# A minibinder along the strand edge of a thioesterase

The binder covers the edge of a β-sheet and a neighbouring helix on a thioesterase from Pseudomonadota.

Target sequence: MTDLSIPSPHCDTLLVKPDWLDENGHMNVSFYSRAFDLGGEVFFRDCGIGWDYTREGFGTIFMTRCHFDFRRELMGGDPLLVTTRLIDWSPKLVHTYQALYHQDAGYFAASAEMLFIHVSFADRTSMEMSEQILARLEQIAAVHQMLPRPDNLGMQIEIRR

Starting binder, 82 residues: MKYVFRVEQETEDGKREVVMEIVLDEDKRTAIVEVDIKRDVEELAEKLEELVREMKAKGESPEMIALAIFILEMLLAKLRGQ

The two are predicted to dock like this:
């Protein structure tokens, strides 16, 4: 049963790694995507479509649209908080919003809004996620829909029905 | 500065269609990508590698090049099953 007293997104923490830095000690923009990917696994694993799902050959989620927003720089060794929330879903589609914060200072550094389609691993043909995955997405959505809408939810990424 | 990159591929009915579009906006600090799942992703990755090389040769900003590399790495990860 979900604790409904304090709704929250899925989250994970990371550090800005030395390999992610440019020559000035700033986190290179290209590695923001790495932080989102690493920090988001807790969400996808909870849905049953994380890295192990793909490695075991069940299927994959393929990103078909994304909108990234980069606001503030991060430095080597900075503690990061990555939040991931489900915005919408359908039997084949998952729409997420992720935010990246400096964990200690609390400022918003970047966001990633993404639309994924579930596909067969072998032929890139879309397929419905299992009833088990869909039921879990419904449970997560019930919690995440209580969160305030992100101010910069852009592009009008939507699941067309 | 705004950079728009489009890739076309031949469809099953012999027409050429845009199958990937990337919009990088340095002023807004945003990146937008749309890609068709039923296209040759390996060819898309090759075209992006060419784009990155061309951007470096032309002296495009490091931020724009980093965004293009981010997109390439995402496509390659999906091809490799990550």
């Amino acid at each position: 049963m979900t604790d409904l007293s304090i709704p929250s997104p899925h989250c994970d923490t990371l550090l800005v790694k030395p390999d992610w830095l440019d020559e000035n000690g700033h986190m290179n923009v290209s590695f923001y995507s790495r932080a989102f990917d690493l920090g988001g696994e807790v969400f996808f694993r909870d849905c049953g479509i994380g890295w192990d799902y793909t490695r075991e050959g069940f299927g994959t989620i393929f990103m078909t649209r994304c909108h990234f927003d980069f606001r503030r720089e991060l430095m080597g060794g900075d503690p990061l908080l990555v939040t991931t929330r489900l915005i919408d879903w359908s039997p084949k589609l998952v729409h997420t919003y992720q935010a990246l914060y400096h964990q200690d200072a609390g400022y918003f550094a970047a966001s990633a809004e993404m639309l994924f389609i579930h596909v067969s691993f072998a032929d890139r043909t879309s397929m419905e996620m299992s009833e088990q995955i869909l039921a879990r997405l419904e449970q997560i959505a019930a919690v995440h829909q209580m969160l305030p809408r992100p101010d910069n939810l852009g592009m009008q990424i939507e699941i067309r029905r | 500065m705004k950079y728009v990159f489009r890739v076309e591929q031949e469809t099953e009915d012999g027409k050429r269609e845009v199958v990937m579009e990337i919009v990088l906006d340095e002023d807004k600090r945003t990146a937008i990508v749309e890609v068709d799942i039923k296209r040759d992703v390996e060819e898309l990755a090759e075209k992006l590698e060419e784009l990155v090389r061309e951007m470096k040769a032309k002296g495009e900003s490091p931020e724009m090049i980093a965004l293009a590399i981010f997109i390439l790495e995402m496509l390659l990860a999906k091809l490799r099953g990550q």

The binder's third strand pairs with the target strand running from T64 to F70, and its second helix lies alongside. All structures and binding outcomes here are computed, and none has been tested experimentally. Each design is compared with the baseline, the best design so far, initially the starting binder.

## The second helix and the loop after the paired strand

The M74P variant is predicted to associate with the target far less readily than the baseline. Binder M74, in the second helix, rests against target M63 and F68, and with proline no reliable complex emerges. Proline lacks methionine's reach and cannot donate a helical hydrogen bond, so it probably damages both packing and helix.

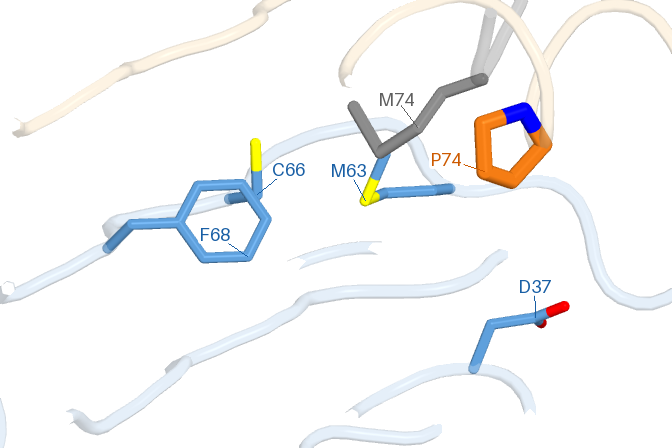
M74P superposed on the baseline near target M63 and F68, with the old side chain gray, the new one orange and target residues blue. These views use one predicted model apiece and draw its polar contacts as dashes; some don't hold up in repeat predictions, and the text doesn't count them.

For binding to the target, E34K, K78Y and L79Q together are predicted to be very harmful. No dependable pose remains. On the paired strand, binder E34 lies against target R65, where lysine could be repelled. In the second helix, K78 hydrogen-bonds to the backbone of target I61 and touches target F62, while L79 has no stable contact. The edits' separate effects are unknown.

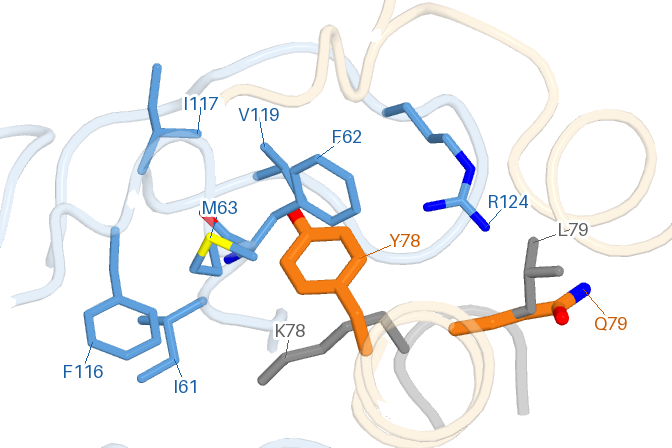
K78Y and L79Q superposed on the baseline near target I61, F62 and M63.

If I37R goes ahead, the baseline is expected to remain much the better binder. Binder I37, in the loop after the paired strand, sits against target F62 and I117. Arginine alone leaves the placement uncertain, which suggests that this hydrophobic patch accommodates a long, charged side chain poorly.

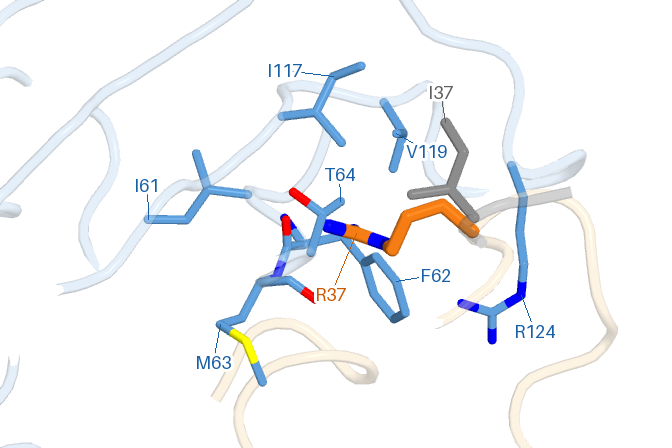
I37R superposed on the baseline near target F62 and I117.

## The paired strand and its flanks

Introduced together, R29Y, V35R, F70D and K78T sharply impair predicted binding. Binder R29 and V35 hold opposite ends of the strand pairing, at target F70 and T64, and V35 also covers target F62. Binder F70, in the second helix, meets target S30, S33 and F68. The variant has no credible pose. Charge beside target F62 is one plausible cause, as is losing the reach of binder K78.

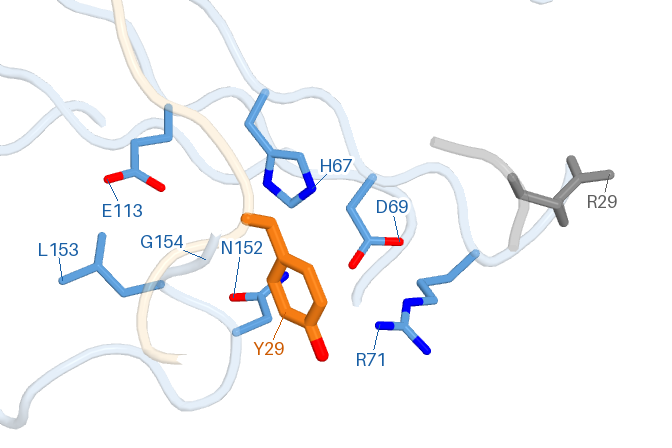
R29Y superposed on the baseline near target H67, D69 and R71.

Honestly, the A31K, I37F, K78E, L79F mutant looks like a long step backward in the prediction. Binder A31, on the paired strand, fits against target F68, where lysine may be too large. The other edits enlarge binder residues 37 and 79 and reverse the charge at 78. With no trustworthy pose, the blame cannot be divided.

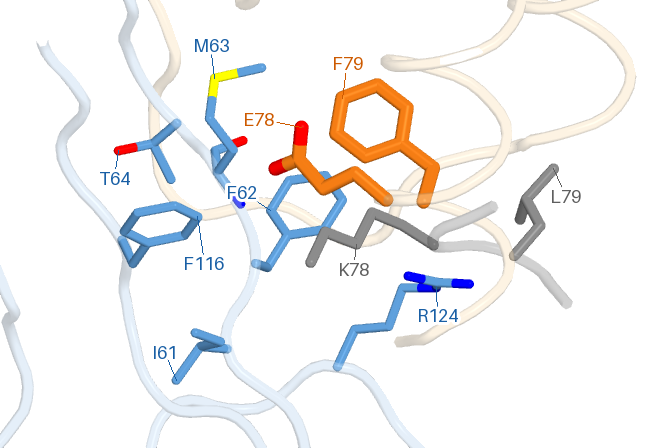
K78E and L79F superposed on the baseline near target I61, F62 and M63.

The R29Y, V33I, V41A, K78E variant is modelled as engaging the target far less strongly than the baseline. Binder V33 pairs with and leans on target C66, while V41, in the first helix, touches target F62. Alanine may uncover that ring, and glutamate cannot donate lysine's hydrogen bond to target I61. The complex is too uncertain to confirm either idea.

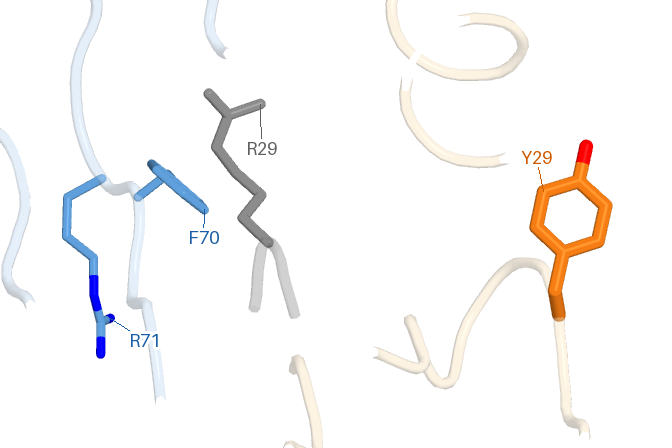
R29Y superposed on the baseline near target F70 and R71.

With L67K, F70Q and M74L, the binder is predicted to associate much less readily than the baseline, and finds no settled position. All three sit on the second helix, where L67 meets target F70 and the other two meet target F68. Adding polar groups and a branched side chain may disrupt the cover over these rings.

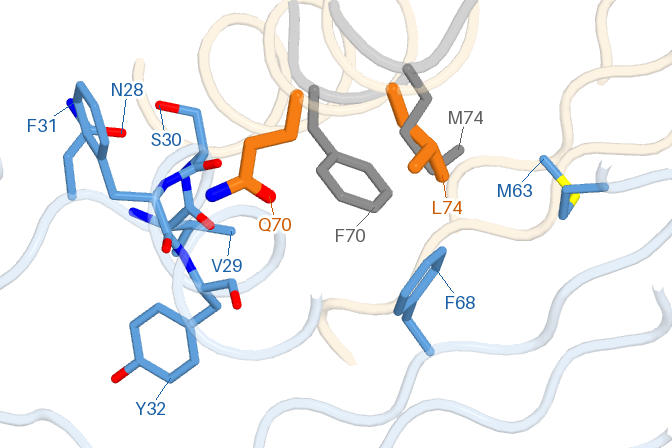
F70Q and M74L superposed on the baseline near target S30, M63 and F68.

For predicted binding, V33T, V35Q and A66V are very damaging as a set. The valines lie against target C66, F62 and T64, and binder A66, in the second helix, only grazes target N28, V29 and S30. No convincing pose survives, perhaps because the strand loses hydrophobic surface or the helix becomes crowded.

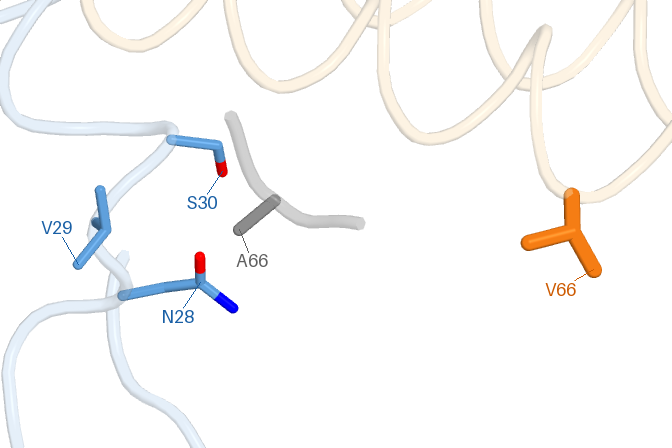
A66V superposed on the baseline near target N28, V29 and S30.

Should V35S, L79Y and Q82F go ahead, the baseline is expected to stay far ahead as a binder. Neither L79 nor the terminal Q82 has a lasting target contact, so suspicion falls on binder V35. Serine offers target F62 less surface and favours a strand less. The variant cannot be placed reliably, and the added aromatics may also contribute.

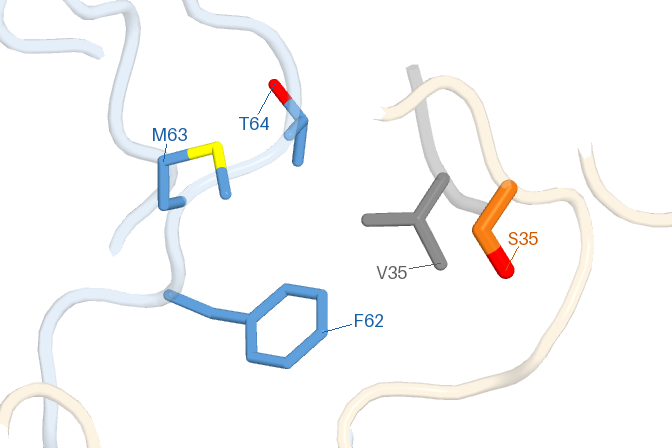
V35S superposed on the baseline near target F62, M63 and T64.

## The helix ends and the strand centre

When introduced into this binder, I32H, A66G, K78R and Q82E improve predicted binding, and all four enter the baseline. The pose shifts. On the paired strand, H32 trades isoleucine's packing on target H67 for a hydrogen bond to the backbone of target C66. Binder R78 loses lysine's bond to target I61 but lies against target W51, T60, I61 and F62 and hydrogen-bonds to target T54. Arginine's reach and flat guanidinium group plausibly suit this site, though no edit is isolated.

Binder G66 only brushes target S30, and E82 makes no steady contact. Elsewhere, binder T30, L67 and A77 pick up target H67, F68 and W51 respectively, while V35 leaves target F62.

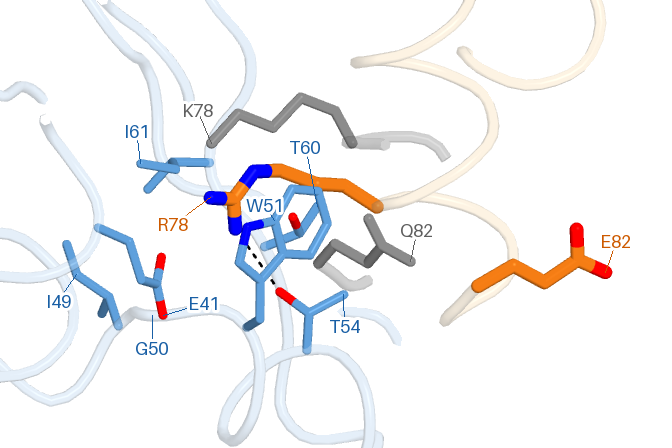
K78R and Q82E, with old and new binders superposed, near target W51, T54, T60 and I61.

Frankly, the K28F, V33F, I37S, F70H mutant looks like a major predicted setback, with no dependable pose. Binder K28, in the loop before the paired strand, hardly reaches target D69, and binder F70 now rests on target S33 and D37. Likelier problems are a bulky ring against target C66 and a serine too small to cover target F62, T64 and I117.

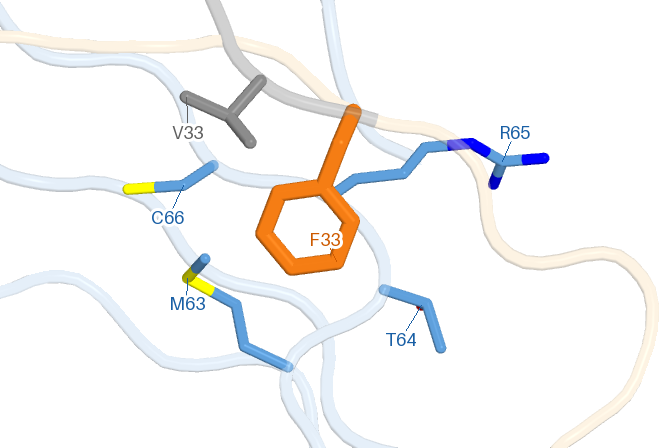
V33F superposed on the baseline near target M63, T64, R65 and C66.

The E34D, L67A, R78K variant is computed to engage the target much more weakly than the baseline, and its placement is unresolved. Each edit shortens a contacting side chain. Binder E34 forms a salt bridge with target R65, L67 touches target F68, and R78 reaches target W51 and T54. Preserving charge is apparently not enough, although the leucine's loss could be responsible by itself.

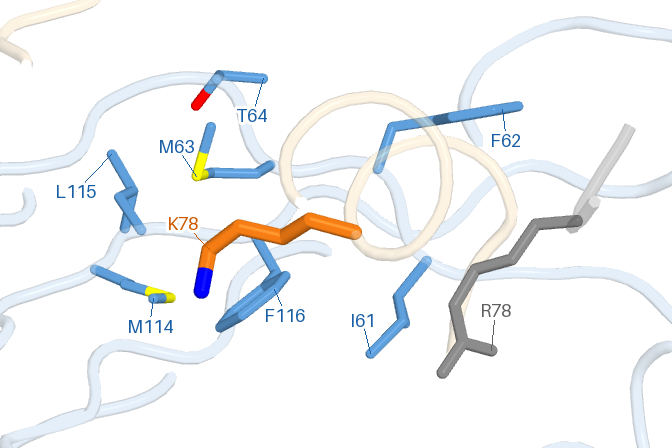
R78K superposed on the baseline near target I61, F62 and M63.

The G59S variant is predicted to associate more readily than the baseline and replaces it. Neither residue at this binder loop position holds a target contact, so the effect seems indirect, perhaps through a less flexible loop. Binder V35 regains target F62, and D36 and D40 form salt bridges with target R65 and R124. Binder I37 leaves target I117, L67 leaves target F68, and E73 loses its salt bridge with target R34.

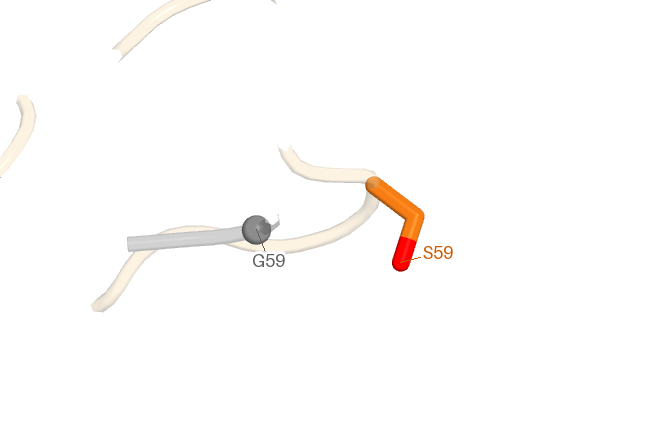
G59S, with old and new binders superposed and no target residue close enough to draw.

## The target's helix and the adjoining strand

For binding to the target, L44E, L67M, F70Y and M74F are predicted to be severely harmful. Binder L44, in the first helix, covers target F62, and glutamate gives up that contact. Binder F70 packs against target S30 and R34, whereas tyrosine only skims them. M67 keeps leucine's neighbours but loses a backbone hydrogen bond to target S30, and F74 still meets target D37. Lost packing probably contributes, despite a new hydrogen bond from binder R78 to target T60.

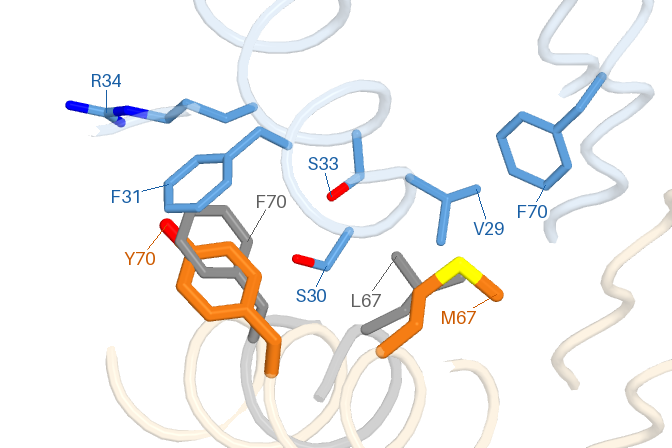
L67M and F70Y near target V29, S30, R34 and F70.

If V33Y goes ahead, the baseline is expected to remain the better binder. Tyrosine keeps valine's pairing with target C66 and packing on target M63 and C66. It also reaches target T64 and R65 and hydrogen-bonds to the backbone of target M63. However, binder H32 loses a hydrogen bond to target H67, and the D36 and D40 salt bridges disappear. The large ring seems to gain local contacts at its neighbours' expense.

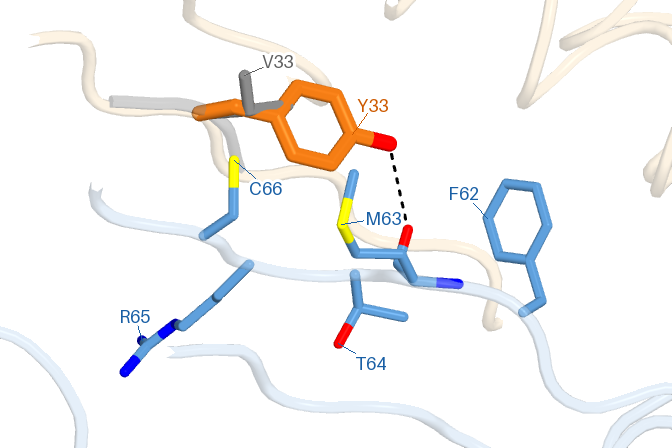
V33Y near target M63, T64, R65 and C66.

Introduced together, M20I, G66A and F70E improve predicted binding and are carried forward. Binder E70 keeps phenylalanine's contact with target S30 and turns its packing on target R34 into a salt bridge, an attractive but unisolated explanation. The earlier F70D design had a shorter acid and other edits, so it does not rule this out.

Restoring binder A66 may steady the helix, although backbone hydrogen bonds from binder positions 66 and 67 to target S30 are lost. Position 20, in the second strand, has no steady contact before or after. Binder M74 gains target S33, while T30 and V33 leave target H67 and M63.

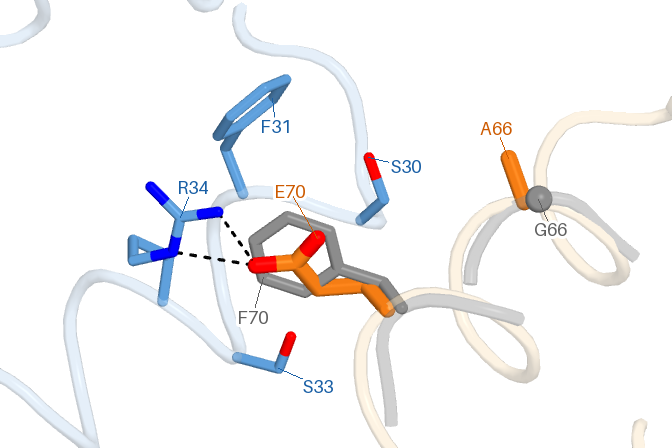
F70E and G66A near target S30, S33 and R34.

## The whole interface

The best design carries M20I, I32H, G59S, F70E, K78R and Q82E. It is predicted to bind far better than the starting binder, with a confidently modelled interface.

Final binder: MKYVFRVEQETEDGKREVVIEIVLDEDKRTAHVEVDIKRDVEELAEKLEELVREMKAKSESPEMIALAIEILEMLLARLRGE

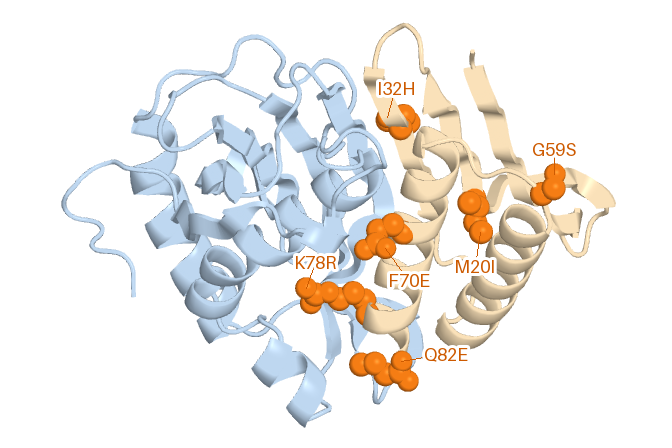
The final complex, with the target pale blue, the binder pale orange and side chains that differ from the start as orange spheres.

The predictions favour a strand whose backbone pairs through binder R29, A31, V33 and V35 with target F70, F68, C66 and T64. Compact side chains suit the last three positions, and histidine at 32 can hydrogen-bond to target H67.

They also favour hydrophobic cover. Binder V35, I37, L44, L75 and L79 surround target F62, I71 meets target F68, and M64 and L67 meet target F70.

Around that core, the preferred designs carry complementary charges. Binder E34 and D36 pair with target R65, and E70 with target R34. Binder R78 ends up bridging to target D37 while resting on target W51. Serine is favoured at 59, outside the interface.

The clearest things to avoid, each predicted to weaken binding on its own, are proline at binder position 74, arginine at 37 and tyrosine at 33. Polar replacements at 35 or 44 and acids at 78 also look unpromising, though that evidence comes only from combined edits.